The target is a thioredoxin family protein from Desulfobulbaceae, possibly a single domain of it. The site is a mostly helical surface, with a hydrophobic patch bordered by charged side chains.

Target sequence: MALKLELFSSPACGKCDQVKKKLQKIADQSEGAIEFTVVNILQEMDYALKLGVLSTPAIAVNGKTAAFGLPDMEELEKILADHLTGGVE

Starting nanobody: QVQLVETGGGLVQAGGSLRLSCAASGNTSRIFVMGWYRQAPGKQRELVAAISRGGRINYADSVQGRFTISRDNAKNAVYLQMNSLTPEDTAVYFCNAIARSPYDPDMLEFYWGQGTQVTVSS

Predicted complex (target, then binder):
Amino acid sequence: MALKLELFSSPACGKCDQVKKKLQKIADQSEGAIEFTVVNILQEMDYALKLGVLSTPAIAVNGKTAAFGLPDMEELEKILADHLTGGVE
Amino acid sequence: QVQLVETGGGLVQAGGSLRLSCAASGNTSRIFVMGWYRQAPGKQRELVAAISRGGRINYADSVQGRFTISRDNAKNAVYLQMNSLTPEDTAVYFCNAIARSPYDPDMLEFYWGQGTQVTVSS
């Protein structure tokens, strides 16, 4: 089953473009193991609030918020390892 | 920078067993997850089993109890023991490794083998 990775973004988010580019490259290498999408919080405000996303960037994995702010690579490594080996969240 | 080589695929009758092997070479110290995926014709590649550096293991529901992933750290190898095979297990099986990039601390790298065919006849 693919990991569904969502990046919450907004027009006012100065660092979101860099994060988006990095996550897109990771997803592209994954041969379908990661399904990456960008969620514009101004268009999906109810969904963002449901997940507790109050600022951008934020990351959700399989519909559950996994990181607030700009995740470093140790965080992303842990998110992927936990998802793949059954240690969700 | 990491090379993965799968062996052990083949043709087997339903109910049979196969053992797949994957050897990793190159810059393997940054690998934090290895695993097996499979892809049947016309379907998306799906996770079969994964093992983390710390030894945590997960299996797809469809193979739980029949397949066993294991690791030999001295050889940088992972194995997939597949028992009680059915025709639905027919696919190309790919070894996968996920590592931190040695050149960009903000990147991860996915590595894939070329795949090995497993065919289960009724």

Numbering runs sequentially along each chain, not by an antibody scheme. However plausible they seem, all structures and binding effects here are computed, not measured. Each step alters the running best, initially the starting nanobody, and is compared with it.

## Step 1: R100Q

Binder R100, in CDR3, rests against target M73 and E77 and forms a salt bridge with E77. What verdict would you give R100Q for binding?

Prediction: Strongly unfavourable. No reliable pose emerges. Glutamine is shorter and uncharged, so losing the salt bridge is a likely cause.

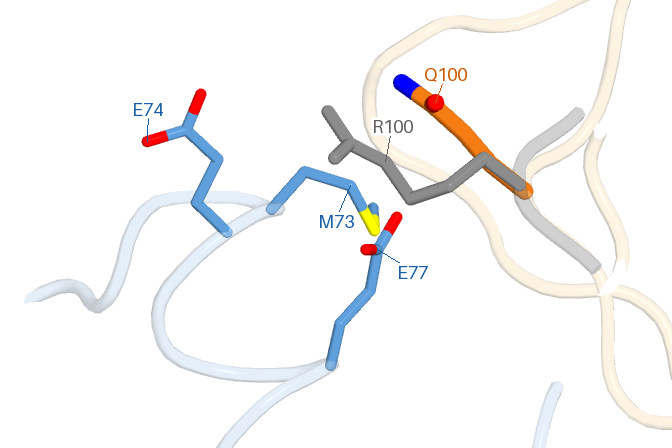
R100Q beside target M73, E74 and E77, with the old side chain gray, the new one orange and target residues blue. In every panel, a dashed line is a polar contact in that particular model; a bond that most other predictions lack is treated as absent in the text.

## Step 2: R100E

Should we expect a binding boost from R100E, which reverses the charge facing target M73 and E77?

Prediction: No, expect a steep decline. The placement is again uncertain, and glutamate probably repels E77 where arginine attracts it.

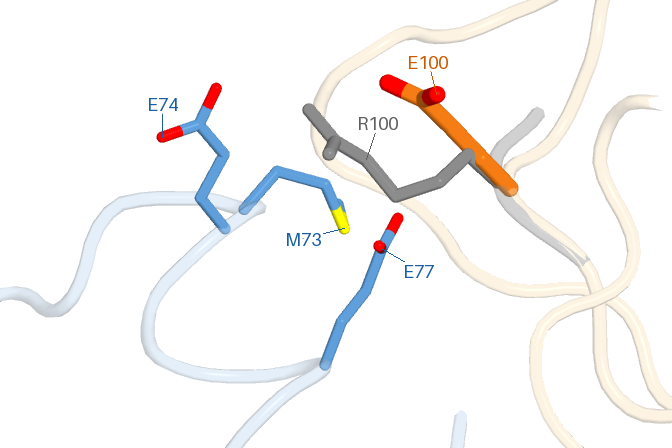
R100E with target M73, E74 and E77.

## Step 3: V33L and D106P

Binder V33, in CDR1, touches target A81, while D106, in CDR3, lies against target K22 and pairs with its charge. Are V33L and D106P together harmful or helpful to the complex?

Prediction: Harmful. One adds bulk and the other removes a charge, but with no dependable pose and both made at once, neither can be singled out.

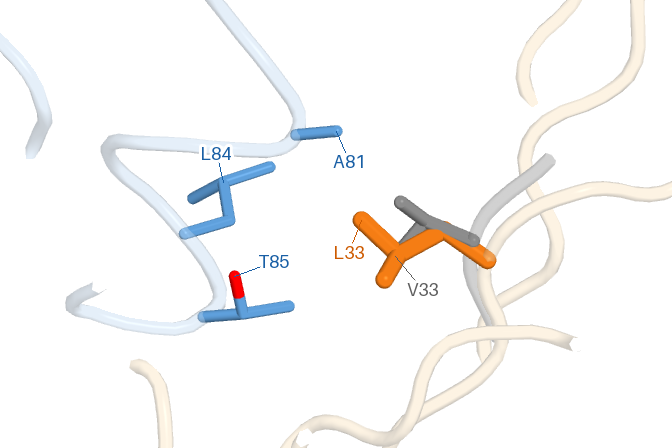
V33L with target A81, L84 and T85.

## Step 4: N58D

Binder N58, in CDR2, hydrogen-bonds to the backbone of target L84 and touches T85 and G86. How would you judge N58D?

Prediction: Very unfavourable; binding drops sharply. The complex cannot be modelled with confidence. Aspartate has asparagine's shape but lacks its side-chain hydrogen-bond donor, which the L84 backbone may need.

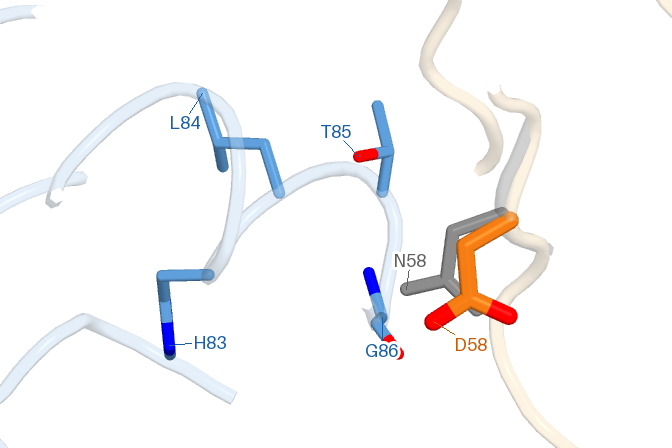
N58D with target H83, L84, T85 and G86.

## Step 5: F32M and N58Q

Binder F32, in CDR1, covers target E77, L80 and A81, and N58 bonds to the L84 backbone. Should F32M with N58Q boost binding?

Prediction: No, expect a large decline, with no trustworthy pose. Methionine gives up a flat ring, and glutamine may overreach the backbone bond. Either or both could be responsible.

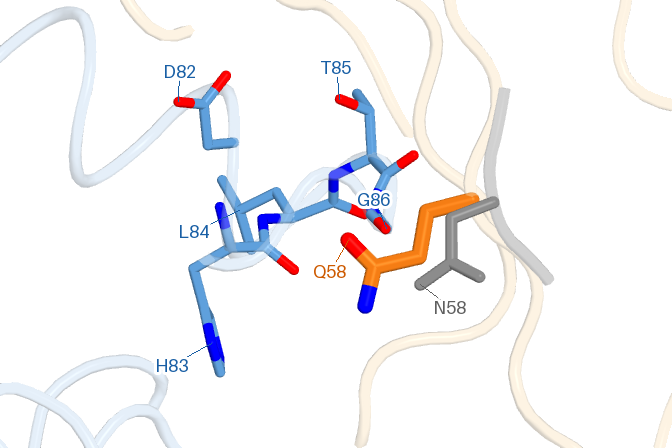
N58Q laid onto the earlier design's pose, with target D82, H83, L84, T85 and G86.

## Step 6: V33R

Binder V33 makes a small nonpolar contact with target A81. Does V33R harm or help the complex?

Prediction: It harms it greatly. The pose is unresolved, but a long, charged side chain probably fits poorly where valine meets alanine.

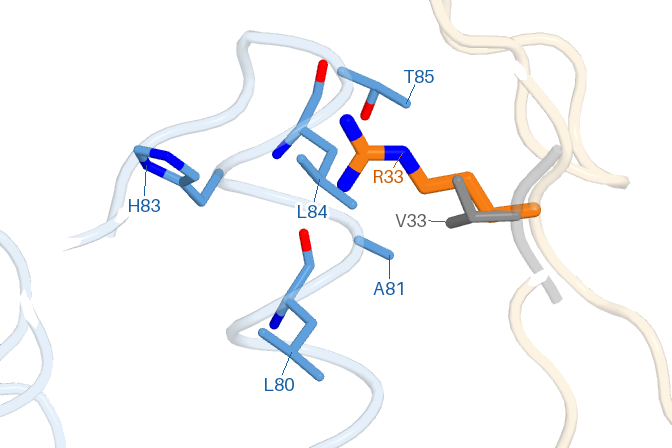
V33R laid onto the earlier design's pose, with target L80, A81, H83, L84 and T85.

## Step 7: L108I

Binder L108, in CDR3, nestles against target I26, M73 and L76, and its backbone hydrogen-bonds to Q29. What is your verdict on L108I?

Prediction: Favourable; binding goes up. Isoleucine keeps those contacts and also reaches target L80, although binder F32 loses touch with A81 and D106 eases away from K22. Branching nearer the backbone seems to suit this hydrophobic patch. L108I joins the running best.

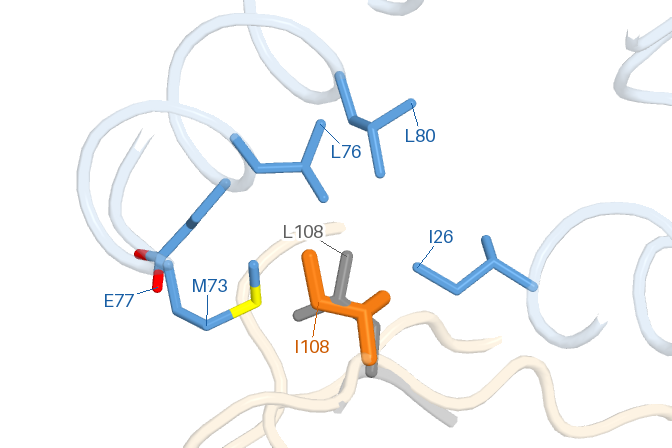
L108I with target I26, M73, L76, E77 and L80.

## Step 8: V33L

Binder V33 still sits against target A81. Should we expect V33L alone to boost binding?

Prediction: No, expect a decline. Leucine contacts target L84 instead of A81. Elsewhere, binder N58 gains contact with L84 and G86, and D106 replaces R100 against M73. Together with V33R, this suggests little room for a larger side chain. V33 stays.

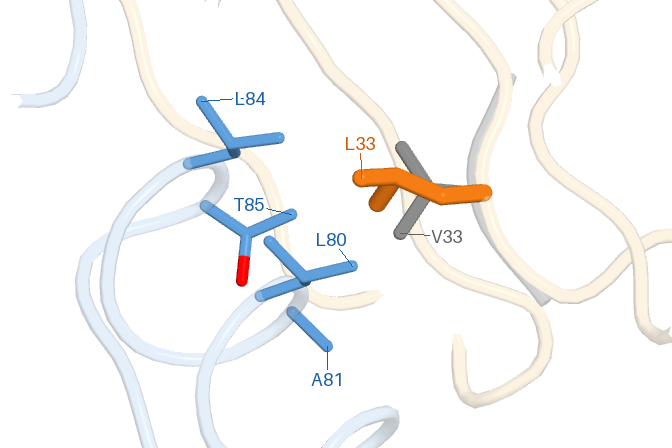
V33L with target L80, A81, L84 and T85.

## Step 9: R100Q with I108

Binder R100 still touches target M73 and pairs with E77. With I108 in place, is R100Q harmful or helpful?

Prediction: Very harmful, with no credible pose. The new hydrophobic contact apparently cannot make up for the missing arginine.

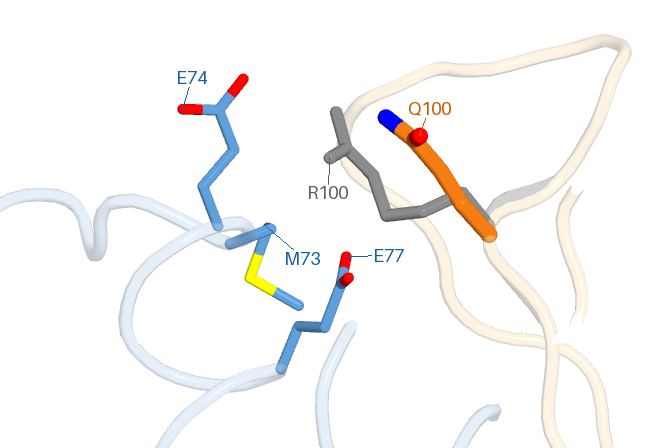
R100Q near target M73, E74 and E77.

## Step 10: D106L

In the running best, binder D106 only grazes target K22 and M73. How would you rate D106L for binding?

Prediction: Unfavourable; binding goes down. Leucine lies against both residues, binder D104 forms a salt bridge with K22, and N58 gains contact with L84. These gains do not explain the decline, and leucine is not kept.

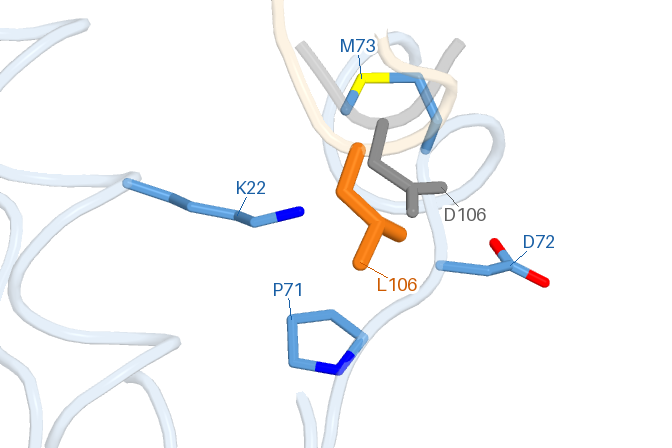
D106L with target K22, P71, D72 and M73.

## Step 11: P105N

Binder P105, in CDR3, just brushes target M73. Should P105N boost binding?

Prediction: Yes, a boost is likely. Asparagine also hardly reaches M73. Binder N58 gains contact with G86, while M107 leaves I26 and I108 loses its backbone bond to Q29. The contacts offer no clear explanation, though removing proline may let the loop settle differently. P105N is carried forward.

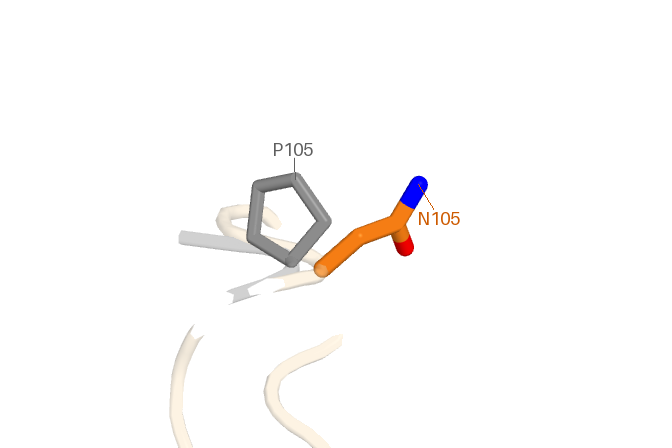
P105N, with no target residue close enough to be drawn.

## Step 12: R100Q with N105 and I108

Binder R100 retains its contact with target M73 and its salt bridge to E77. Does R100Q harm or help now that the loop carries N105?

Prediction: It does severe harm, again leaving the pose uncertain. The same result in each background points to a need for positive charge near E77.

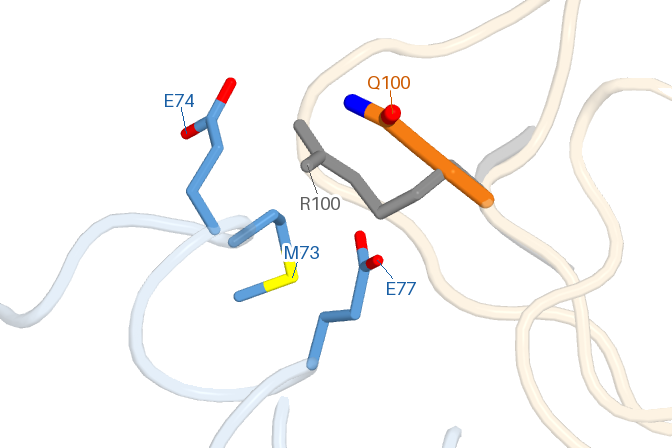
R100Q alongside target M73, E74 and E77.

## Step 13: N58Y and M107R

Binder N58 bonds to the target's L84 backbone, and M107, in CDR3, lies along target K22 and K25. What verdict would you give N58Y with M107R?

Prediction: Strongly unfavourable, and no convincing pose appears. Tyrosine may be too bulky to preserve the bond, and arginine may repel the lysines. Their effects cannot be separated.

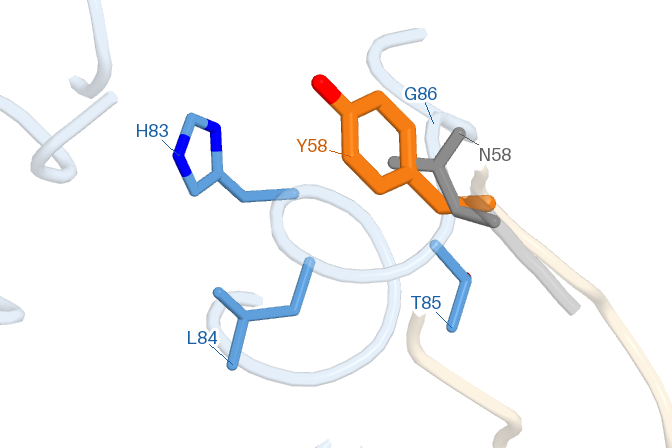
N58Y with target H83, L84, T85 and G86.

## Step 14: I51Y and S52D

Binder I51 and S52, in CDR2, each make only glancing contact with target T85. Should we expect I51Y with S52D to boost binding?

Prediction: Yes, binding is expected to rise. D52 sits against T85 and hydrogen-bonds to it, while Y51 stays marginal. Binder R53 gains a salt bridge with E77, R56 reaches G86, and N58 shifts from G86 to L84. In CDR3, D106 loses its salt bridge with K22 and F110 leaves I26.

Aspartate is a good partner for a threonine hydroxyl, but neither substitution is tested alone, so the credit belongs to the pair. Both enter the running best.

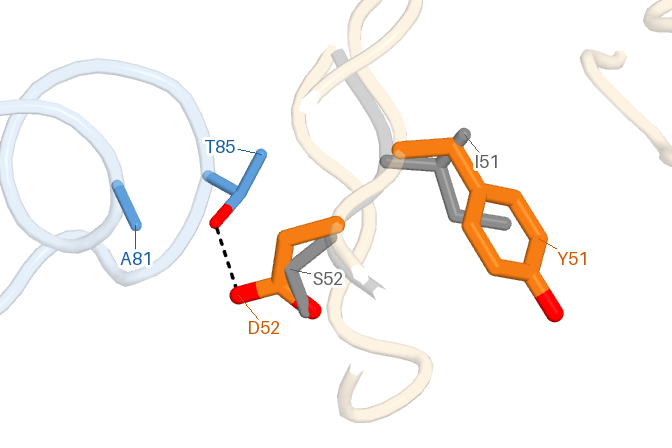
S52D and I51Y with target A81 and T85.

## Step 15: R56K

Binder R56, in CDR2, touches target D82, T85 and G86 and forms a salt bridge with D82. Is R56K harmful or helpful to the complex?

Prediction: Harmful. Lysine keeps only the T85 contact. Binder N58 also loses its packing against L84, R100 its contact with E74, and N105 a backbone bond to K22. Positive charge alone seems insufficient; arginine's reach and broad tip probably matter. R56 stays.

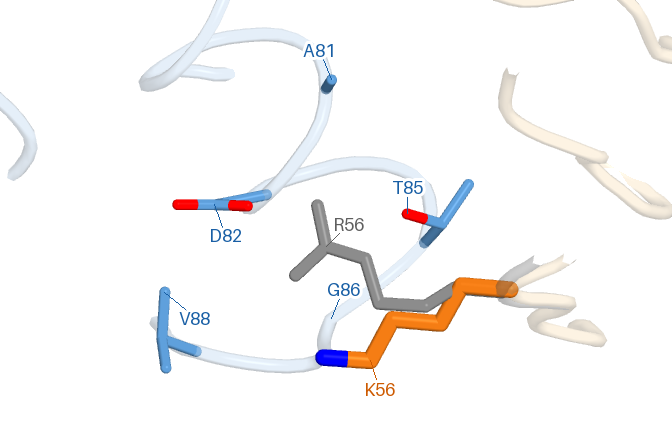
R56K with target A81, D82, T85, G86 and V88.

## Step 16: D106P

Binder D106 now touches target M73, and its backbone hydrogen-bonds to K22. How would you judge D106P alone?

Prediction: Favourable; binding goes up. Proline rests against target K25, and binder M107 moves from K22 and K25 to L70 and M73. Binder D104 forms a salt bridge with K22, while N105 loses its backbone bond there.

Proline may hold the loop in a shape that directs M107 toward hydrophobic neighbours, which leucine would not enforce. Its poor showing in step 3 could reflect V33L or the different background. D106P is kept.

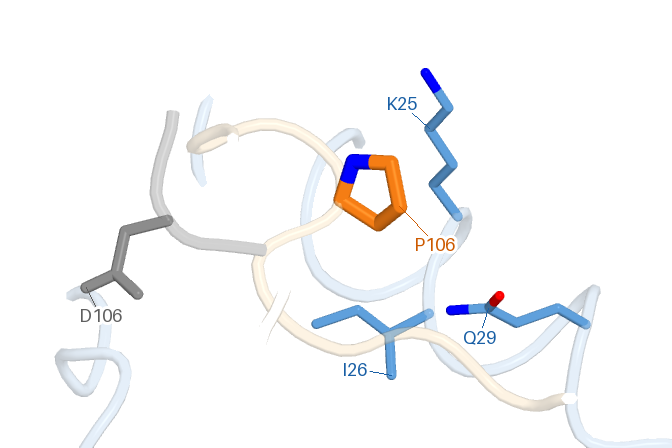
D106P with target K25, I26 and Q29, the old binder laid onto the new pose.

## What this target wants

The best design overall carries I51Y, S52D, P105N, D106P and L108I. It is predicted to bind far better than the start, with a confidently modelled interface.

Final sequence: QVQLVETGGGLVQAGGSLRLSCAASGNTSRIFVMGWYRQAPGKQRELVAAYDRGGRINYADSVQGRFTISRDNAKNAVYLQMNSLTPEDTAVYFCNAIARSPYDNPMIEFYWGQGTQVTVSS

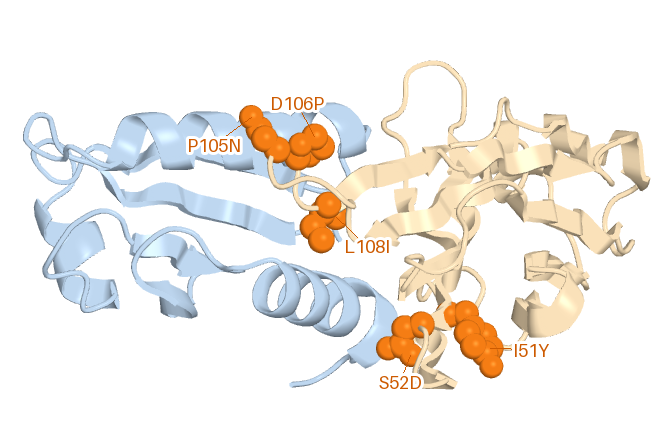
The whole final complex, with the target pale blue, the binder pale orange and side chains that differ from the start as orange spheres.

The predictions favour hydrophobic CDR3 side chains at the centre: binder I108 against target I26, L76 and L80, and M107 against L70, M73 and L76. Binder F32 covers E77 and L80. The I108 and F110 backbones bond to target Q29, and framework W112 bonds to its backbone.

Around this core, they favour arginine at binder positions 100 and 56, facing target E77 and D82. Further modelled salt bridges join binder R53, R45 and D104 to E77, E31 and K22, respectively, though these positions are never varied. Near target A81, L84 and T85, the preferred binder residues are compact V33, hydrogen-bonding N58, and D52 accompanied by Y51. In CDR3, N105 followed by P106 is favoured, possibly for loop shape.

The predictions argue against removing or reversing the charge at binder position 100, putting lysine at 56 or leucine at 106, and enlarging 33. Every design that replaces N58 also fares badly, although only N58D is tested alone.